Researcher: The target is an ASCH domain-containing protein.

Target sequence: MSLLFQPEHVEQIRSGEKTATRRDWSENYNPPRAGTVQMATESLFESDEECECYIRIKDIYEQPLGEMTARDAEREGGYTLEEFRKKWEEINDEWDPDKVVTAVEFEYVGRSRPTKQVSQVE

Starting minibinder sequence: QYYKFFLAMLSGDSKNVERAADYANDSGDESSEMVEVAIAKSFLHYLLEEGEISEEEFERLFKDDEAAARYFRERFSEKEREAAIREVKAQFSV

Computed backbone of the complex, before any changes:
């Protein structure tokens, strides 16, 4: 499974500046599951041979946009909350604080798919 | 009738939505106008796959953003087009 990002966001993921993304997915969309590794890609039809940005999904939850904190905006790519609100409006044509969206938290894990998810702790 | 394409988009069938999202993301223009063009091109792919248009007709419409968008707007209501645009925009990162 892959998640679509613009090129500049893929670079932010690799640097660790972006560790979250918010999506207004419909209830019929199948989101990624926590604990899995996904492609962070500039094209949804990229193969494992082409993709050079892999993320591990850490958490997935629903959140009204108006409940976002300054920390949430920072995780989206170094935004202030006001900057994120403006960018969201530019893409989605509105900012409705009561709109519930899916928040996906993740971490960058490399340019290639890890071979196994083996716990190293304890 | 082209409602099968539309229902696939709204039901979370990722192929039609993903194709449109890819076209829009590749353009770098996230406006609703460009998203509508991207959806129109995804619709043309659907029609070609279903055998509803020829390869020649597909190529002619696909190369011309205005023609593709007009072709799409002639076949779907404003409400249907707005709903499809929202589904595609859900694929964008902010």
């Amino acid at each position: 499974m892959s998640l679509l990002f613009q090129p500049e966001h893929v670079e932010q993921i690799r640097s660790g500046e972006k560790t979250a993304t918010r999506r207004d997915w419909s209830e019929n969309y199948n989101p990624p599951r926590a604990g899995t590794v996904q492609m962070a890609t500039e094209s949804l039809f990229e193969s494992d041979e082409e993709c050079e940005c892999y993320i591990r999904i850490k958490d997935i939850y629903e959140q009204p946009l108006g409940e976002m904190t300054a920390r949430d905006a920072e995780r989206e790519g170094g935004y202030t909350l006001e900057e994120f609100r403006k960018k969201w409006e530019e893409i989605n044509d509105e900012w409705d604080p009561d709109k519930v969206v899916t928040a996906v938290e993740f971490e960058y894990v490399g340019r290639s798919r890890p071979t196994k998810q083996v716990s190293q702790v304890e | 009738q082209y409602y099968k394409f539309f229902l696939a988009m709204l039901s979370g069938d990722s192929k039609n939505v993903e194709r449109a999202a890819d076209y829009a993301n590749d353009s770098g223009d996230e406006s609703s106008e460009m998203v509508e063009v991207a959806i129109a091109k995804s619709f043309l792919h659907y029609l070609l796959e279903e055998g509803e248009i020829s390869e020649e007709e597909f190529e002619r419409l696909f190369k011309d953003d205005e023609a593709a968008a007009r072709y799409f707007r002639e076949r779907f209501s404003e409400k249907e087009r707005e709903a499809a645009i929202r589904e595609v925009k859900a694929q964008f990162s902010v």

Modeller: Every structure and outcome here is computed, not measured.

Researcher: Should the A90V mutant bind worse than our baseline, the starting design?

Modeller: Yes, it is predicted to bind far worse. Binder Ala90, in helix 6, rests against target Asp24 and Trp25 and makes a backbone hydrogen bond to Trp25. With valine, no reliable complex emerges, perhaps because a branched side chain cannot fit.

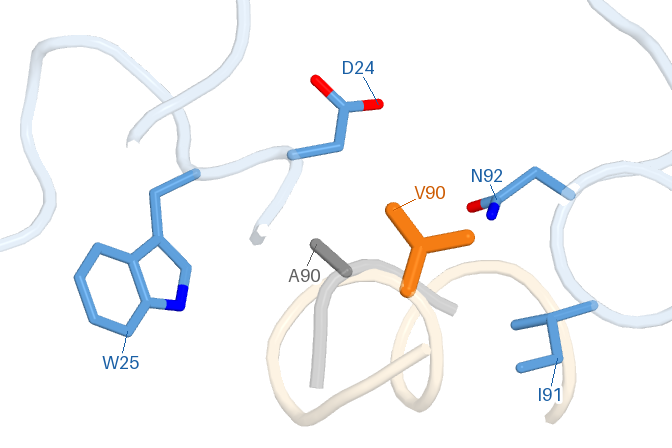
A90V near target Asp24, Trp25, Ile91 and Asn92, with the old side chain gray, the new one orange and target residues blue. Here and below, any dashes link polar atoms that lie close in one sampled model; the text counts only contacts that most of the models share.

Researcher: Rate F92S: helps, hurts, or neutral?

Modeller: It hurts predicted binding. Phe92, in the binder's tail, lies against target Ile91. The serine mutant cannot be placed with confidence, which suggests this hydrophobic contact helps hold the tail.

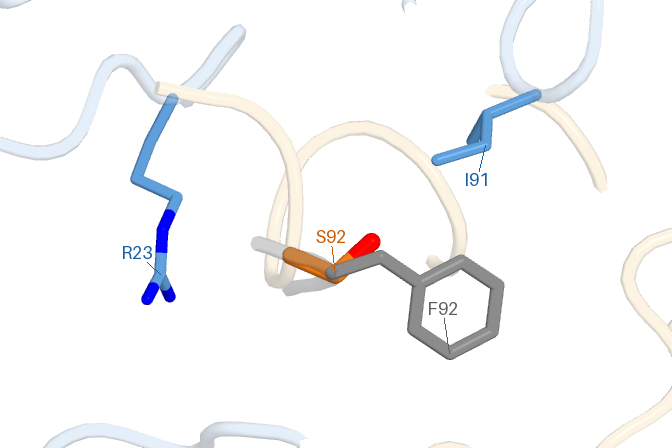
F92S laid onto the baseline pose, near target Arg23 and Ile91.

Researcher: Does E87K give better predicted affinity than the baseline?

Modeller: No, far poorer affinity is predicted. Glu87, in binder helix 6, only grazes target Ser26, yet lysine leaves the binding mode uncertain. Charge reversal may matter, but that faint contact does not explain the loss.

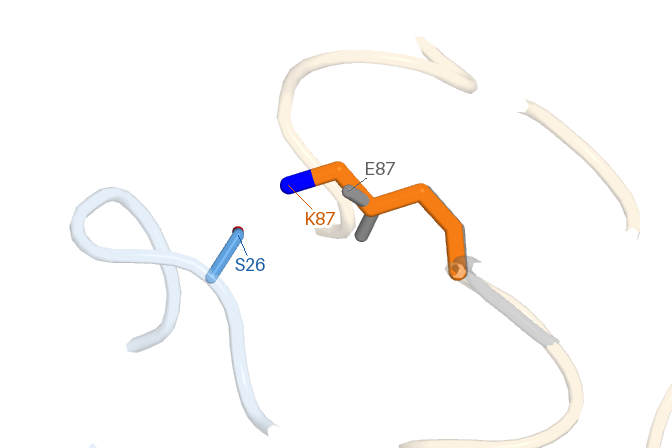
E87K laid onto the baseline pose, near target Ser26.

Researcher: Should Q91L count as a gain-of-binding mutant?

Modeller: No, it loses heavily in modelled binding. Binder Gln91 ends helix 6, its backbone hydrogen-bonded to target Arg23. The leucine mutant has no dependable pose. Since leucine offers the same backbone groups, the cause is unclear.

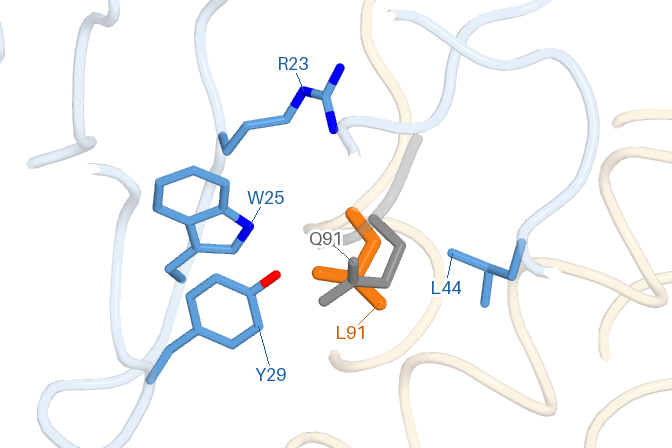
Q91L with target Arg23, Trp25, Tyr29 and Leu44.

Researcher: Tell me whether K89W improves affinity.

Modeller: No, predicted affinity drops sharply. Binder Lys89, in helix 6, leans on target Ile91, hydrogen-bonds to its backbone and forms a salt bridge with target Asp93. Tryptophan gives no convincing complex, probably because its bulky, rigid ring cannot follow lysine's path.

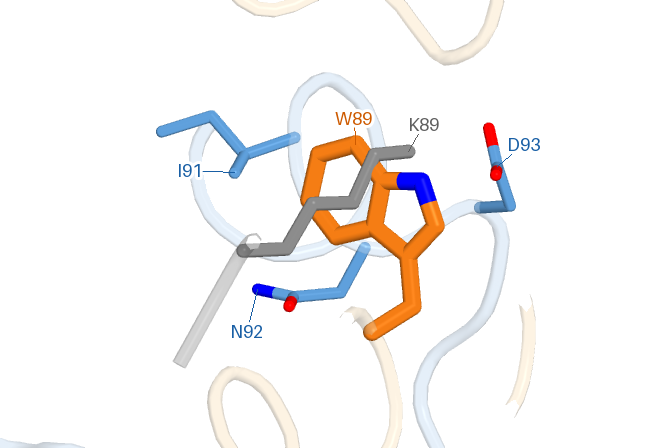
K89W laid onto the baseline pose, near target Ile91, Asn92 and Asp93.

Researcher: Should D26K bind worse than the baseline?

Modeller: No, it is expected to bind better, and it becomes the baseline. Asp26, in binder helix 2, has no lasting target contact, and lysine merely brushes target Ser43. Positive charge might suit the acidic stretch around target Glu42, but the contacts alone do not explain the gain.

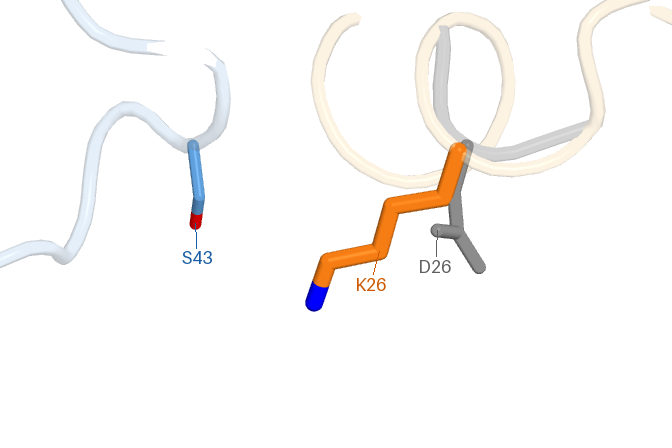
D26K beside target Ser43.

Researcher: Does A90K help, hurt, or make no difference?

Modeller: It badly hurts predicted binding. Binder Ala90 fits against target Asp24 and Trp25, whereas the lysine mutant has no trustworthy placement. Together with valine, this suggests there is room only for a small side chain.

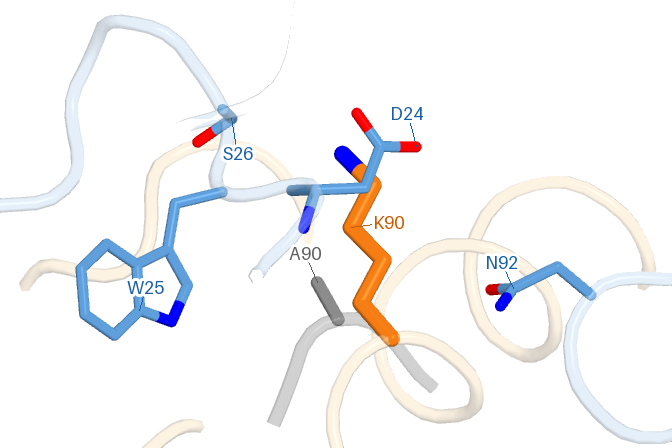
A90K laid onto the baseline pose, near target Asp24, Trp25, Ser26 and Asn92.

Researcher: Does N25W give better computed affinity?

Modeller: No, computed affinity is far poorer. Binder Asn25, in helix 2, touches target Leu4 and hydrogen-bonds to the backbone of target Phe5 and Glu42. Tryptophan lies against target Leu4, Phe5 and Gln6 but makes neither bond, and binder Asp22 loses its packing against target Ser43. A larger surface apparently cannot replace those bonds.

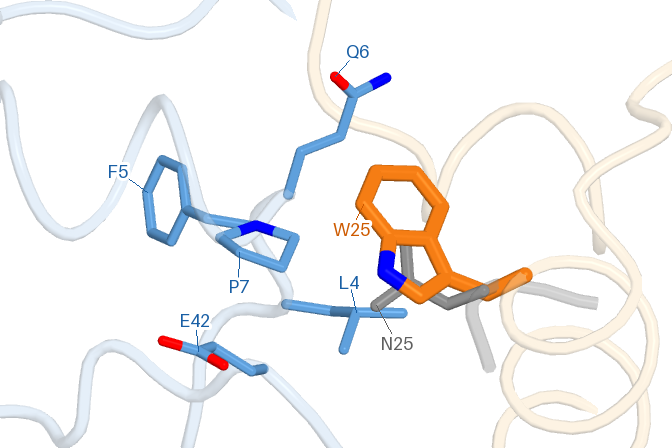
N25W with target Leu4, Phe5, Gln6 and Glu42.

Researcher: Is N25D expected to gain binding?

Modeller: No, a large loss is expected, and the pose becomes uncertain. Aspartate matches the size of binder Asn25 but cannot donate hydrogen bonds. That, or its charge, probably makes it a poor partner for the backbone of target Phe5 and Glu42.

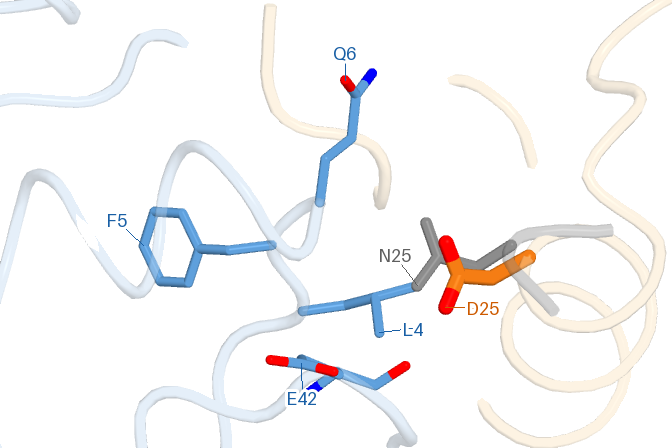
N25D with target Leu4, Phe5, Gln6 and Glu42.

Researcher: Does N25E improve affinity?

Modeller: No, modelled affinity falls steeply. Where asparagine bonds to the target backbone, the longer, charged glutamate yields no reliable complex. All three replacements point to a need for the neutral amide of binder Asn25.

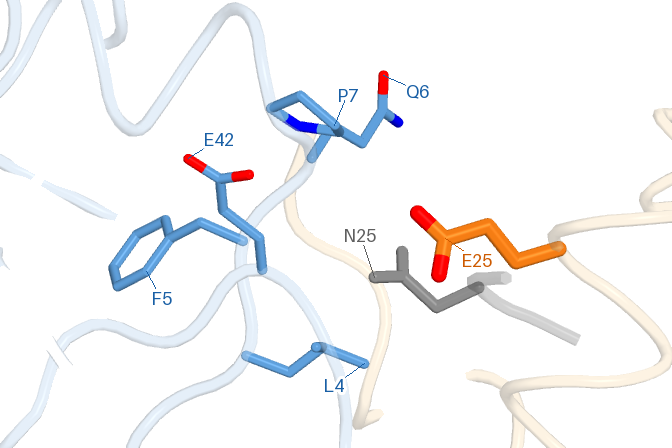
N25E with target Leu4, Phe5, Gln6 and Glu42.

Researcher: Should S32R bind worse than the baseline?

Modeller: Yes, far worse in the prediction. Binder Ser32, in helix 3, hydrogen-bonds to target Asp93. Arginine could in principle pair with that acid, yet the mutant cannot be positioned reliably. It may simply be too long.

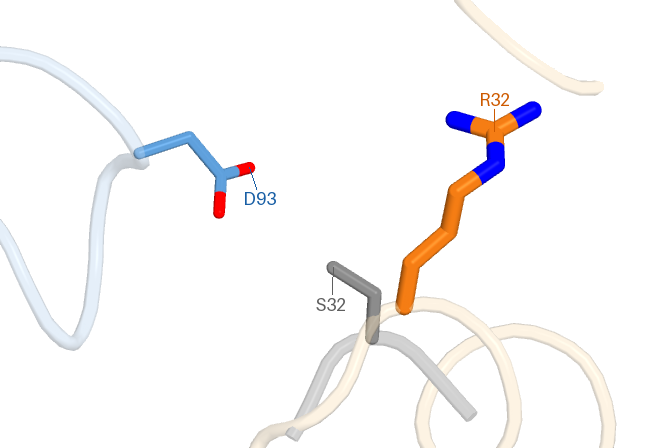
S32R beside target Asp93.

Researcher: How does S11L rate: helpful, harmful, or neutral?

Modeller: Neutral for predicted binding, so it is not kept. Ser11, in binder helix 1, skims target Asn28, and leucine makes no consistent contact. The position seems peripheral.

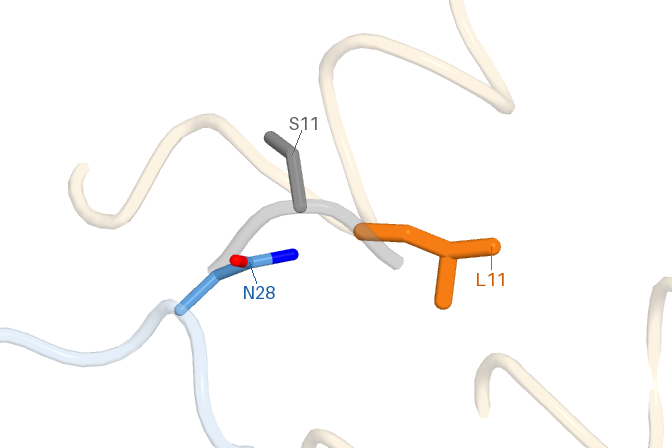
S11L beside target Asn28.

Researcher: Does E30F give better affinity than the baseline?

Modeller: Yes, predicted affinity is better, and the swap joins D26K in the baseline. Glu30, in a binder loop, hydrogen-bonds to target Gln6, forms a salt bridge with target Lys87 and touches target Ile91. Phenylalanine instead rests against Gln6, while binder Ser93 gains a backbone hydrogen bond to that same residue. The new arrangement seems to outweigh the lost polar pairings, which often contribute little when exposed to water.

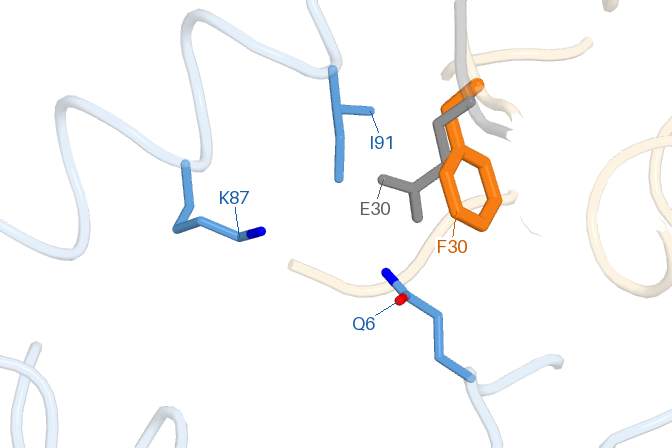
E30F with target Gln6, Lys87 and Ile91.

Researcher: Should D22Y be considered a gain-of-binding mutant?

Modeller: No, it loses a great deal of predicted binding. Binder Asp22, in helix 2, sits against target Ser43 and Phe45 and hydrogen-bonds to Ser43 and the backbone of target Leu44. Tyrosine touches all three but forms neither bond. Binder Arg19 also loses contact with target Phe45, and binder Asn25 with target Leu4, so the ring may push the helix out of position.

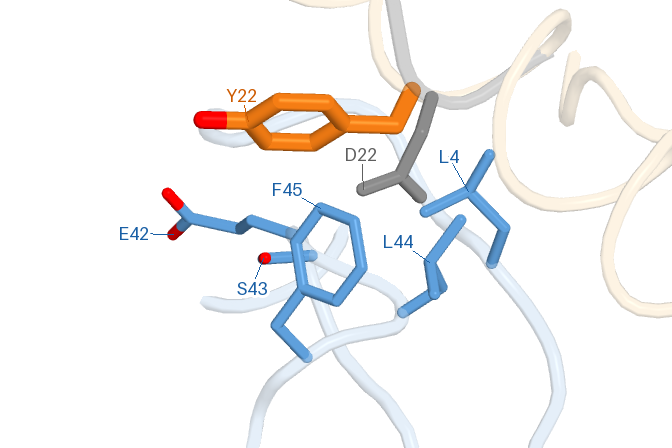
D22Y with target Leu4, Ser43, Leu44 and Phe45.

Researcher: Tell me whether K89Q improves affinity.

Modeller: No, computed affinity is about steady, so the binder keeps Lys89. Glutamine gives up the contacts with target Ile91 and trades the salt bridge to target Asp93 for a hydrogen bond. Given the tryptophan result, a flexible polar side chain seems to matter more than charge.

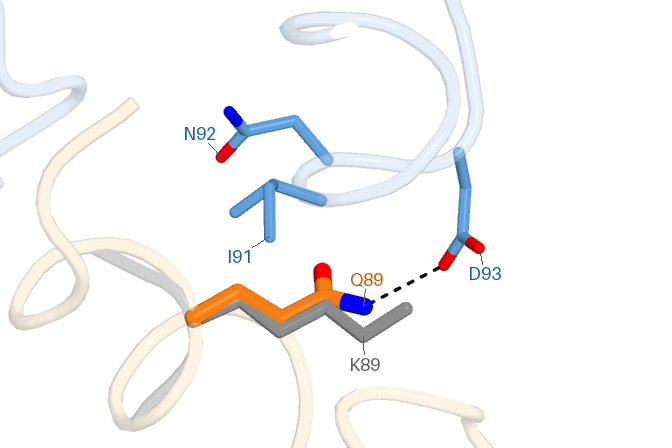
K89Q with target Ile91, Asn92 and Asp93.

Researcher: Should E18F bind worse than the baseline?

Modeller: No, it is predicted to bind better, and the swap is carried forward. Glu18, in binder helix 2, contacts target Leu44. Phenylalanine reaches both Leu44 and the neighbouring Phe45, and binder Asp13 now meets target Tyr29. An aromatic ring plausibly covers this hydrophobic patch better than an acid does.

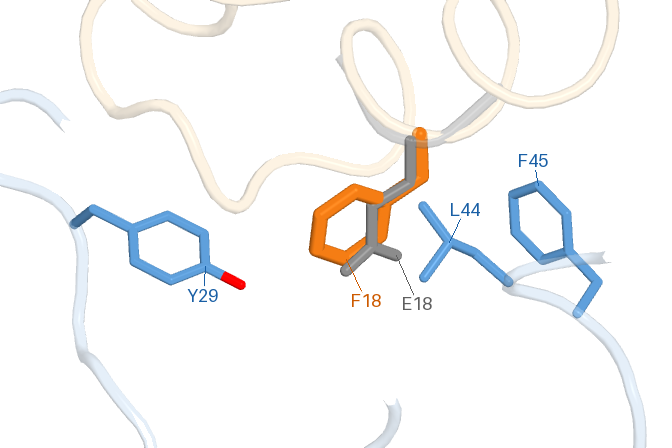
E18F with target Tyr29, Leu44 and Phe45.

Researcher: Rate F30Q: helps, hurts, or neutral?

Modeller: It hurts modelled binding, so phenylalanine stays. In the current baseline, binder Phe30 lies against both target Gln6 and Ile91, while glutamine retains only Ile91. Phenylalanine outranks glutamate and glutamine alike, suggesting that the ring itself contributes, beyond the removal of a charge.

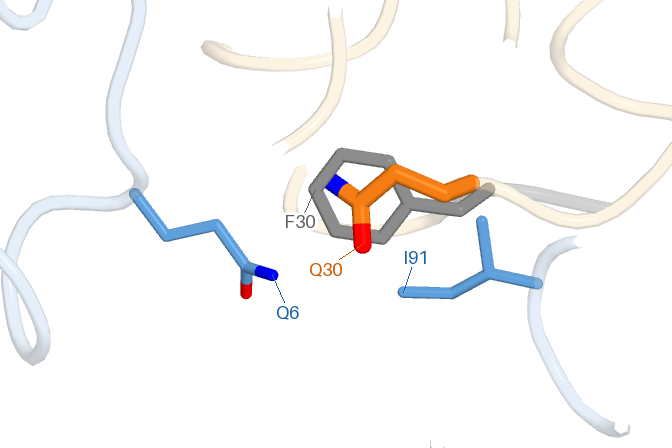
F30Q with target Gln6 and Ile91.

Researcher: Which design ranks best overall?

Modeller: The one carrying D26K, E30F and E18F. It is predicted to bind far better than the start, and its interface is modelled with confidence.

Its sequence: QYYKFFLAMLSGDSKNVFRAADYANKSGDFSSEMVEVAIAKSFLHYLLEEGEISEEEFERLFKDDEAAARYFRERFSEKEREAAIREVKAQFSV

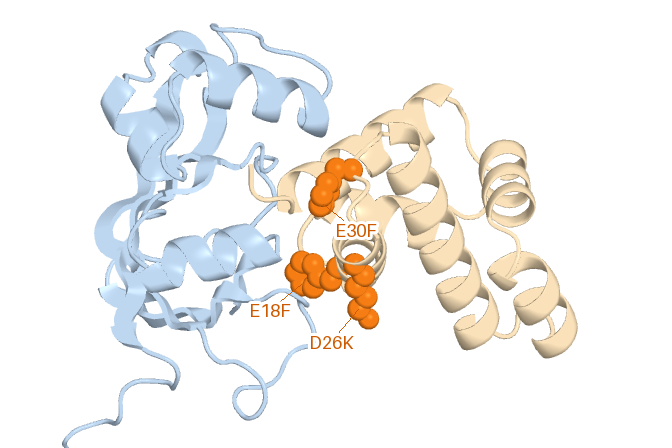
The whole final complex, with the target pale blue, the binder pale orange and the side chains from E18F, D26K and E30F as orange spheres.

Researcher: What does this target want from a binder?

Modeller: The predictions favor phenylalanine at binder position 18, over target Leu44 and Phe45, and at position 30, against target Gln6 and Ile91. They favor short hydrogen-bonding side chains in helix 2: binder Asp22 for target Ser43 and Leu44, and binder Asn25 for the backbone of target Phe5 and Glu42. Nearby, lysine is preferred to aspartate at binder position 26.

Elsewhere on the binder, they favor small Ser32 and Ala90, hydrophobic Phe92, and lysine or glutamine at 89 to reach target Asp93. Binder Glu87 and Gln91 are worth keeping, though the reasons are unclear. Binder Ser93 and Val94 also sit in the interface, around target His9, but no swap tests them.

The predictions argue against added bulk at binder positions 22, 25, 32 and 90, an acid at 25, a large ring at 89, and serine at 92.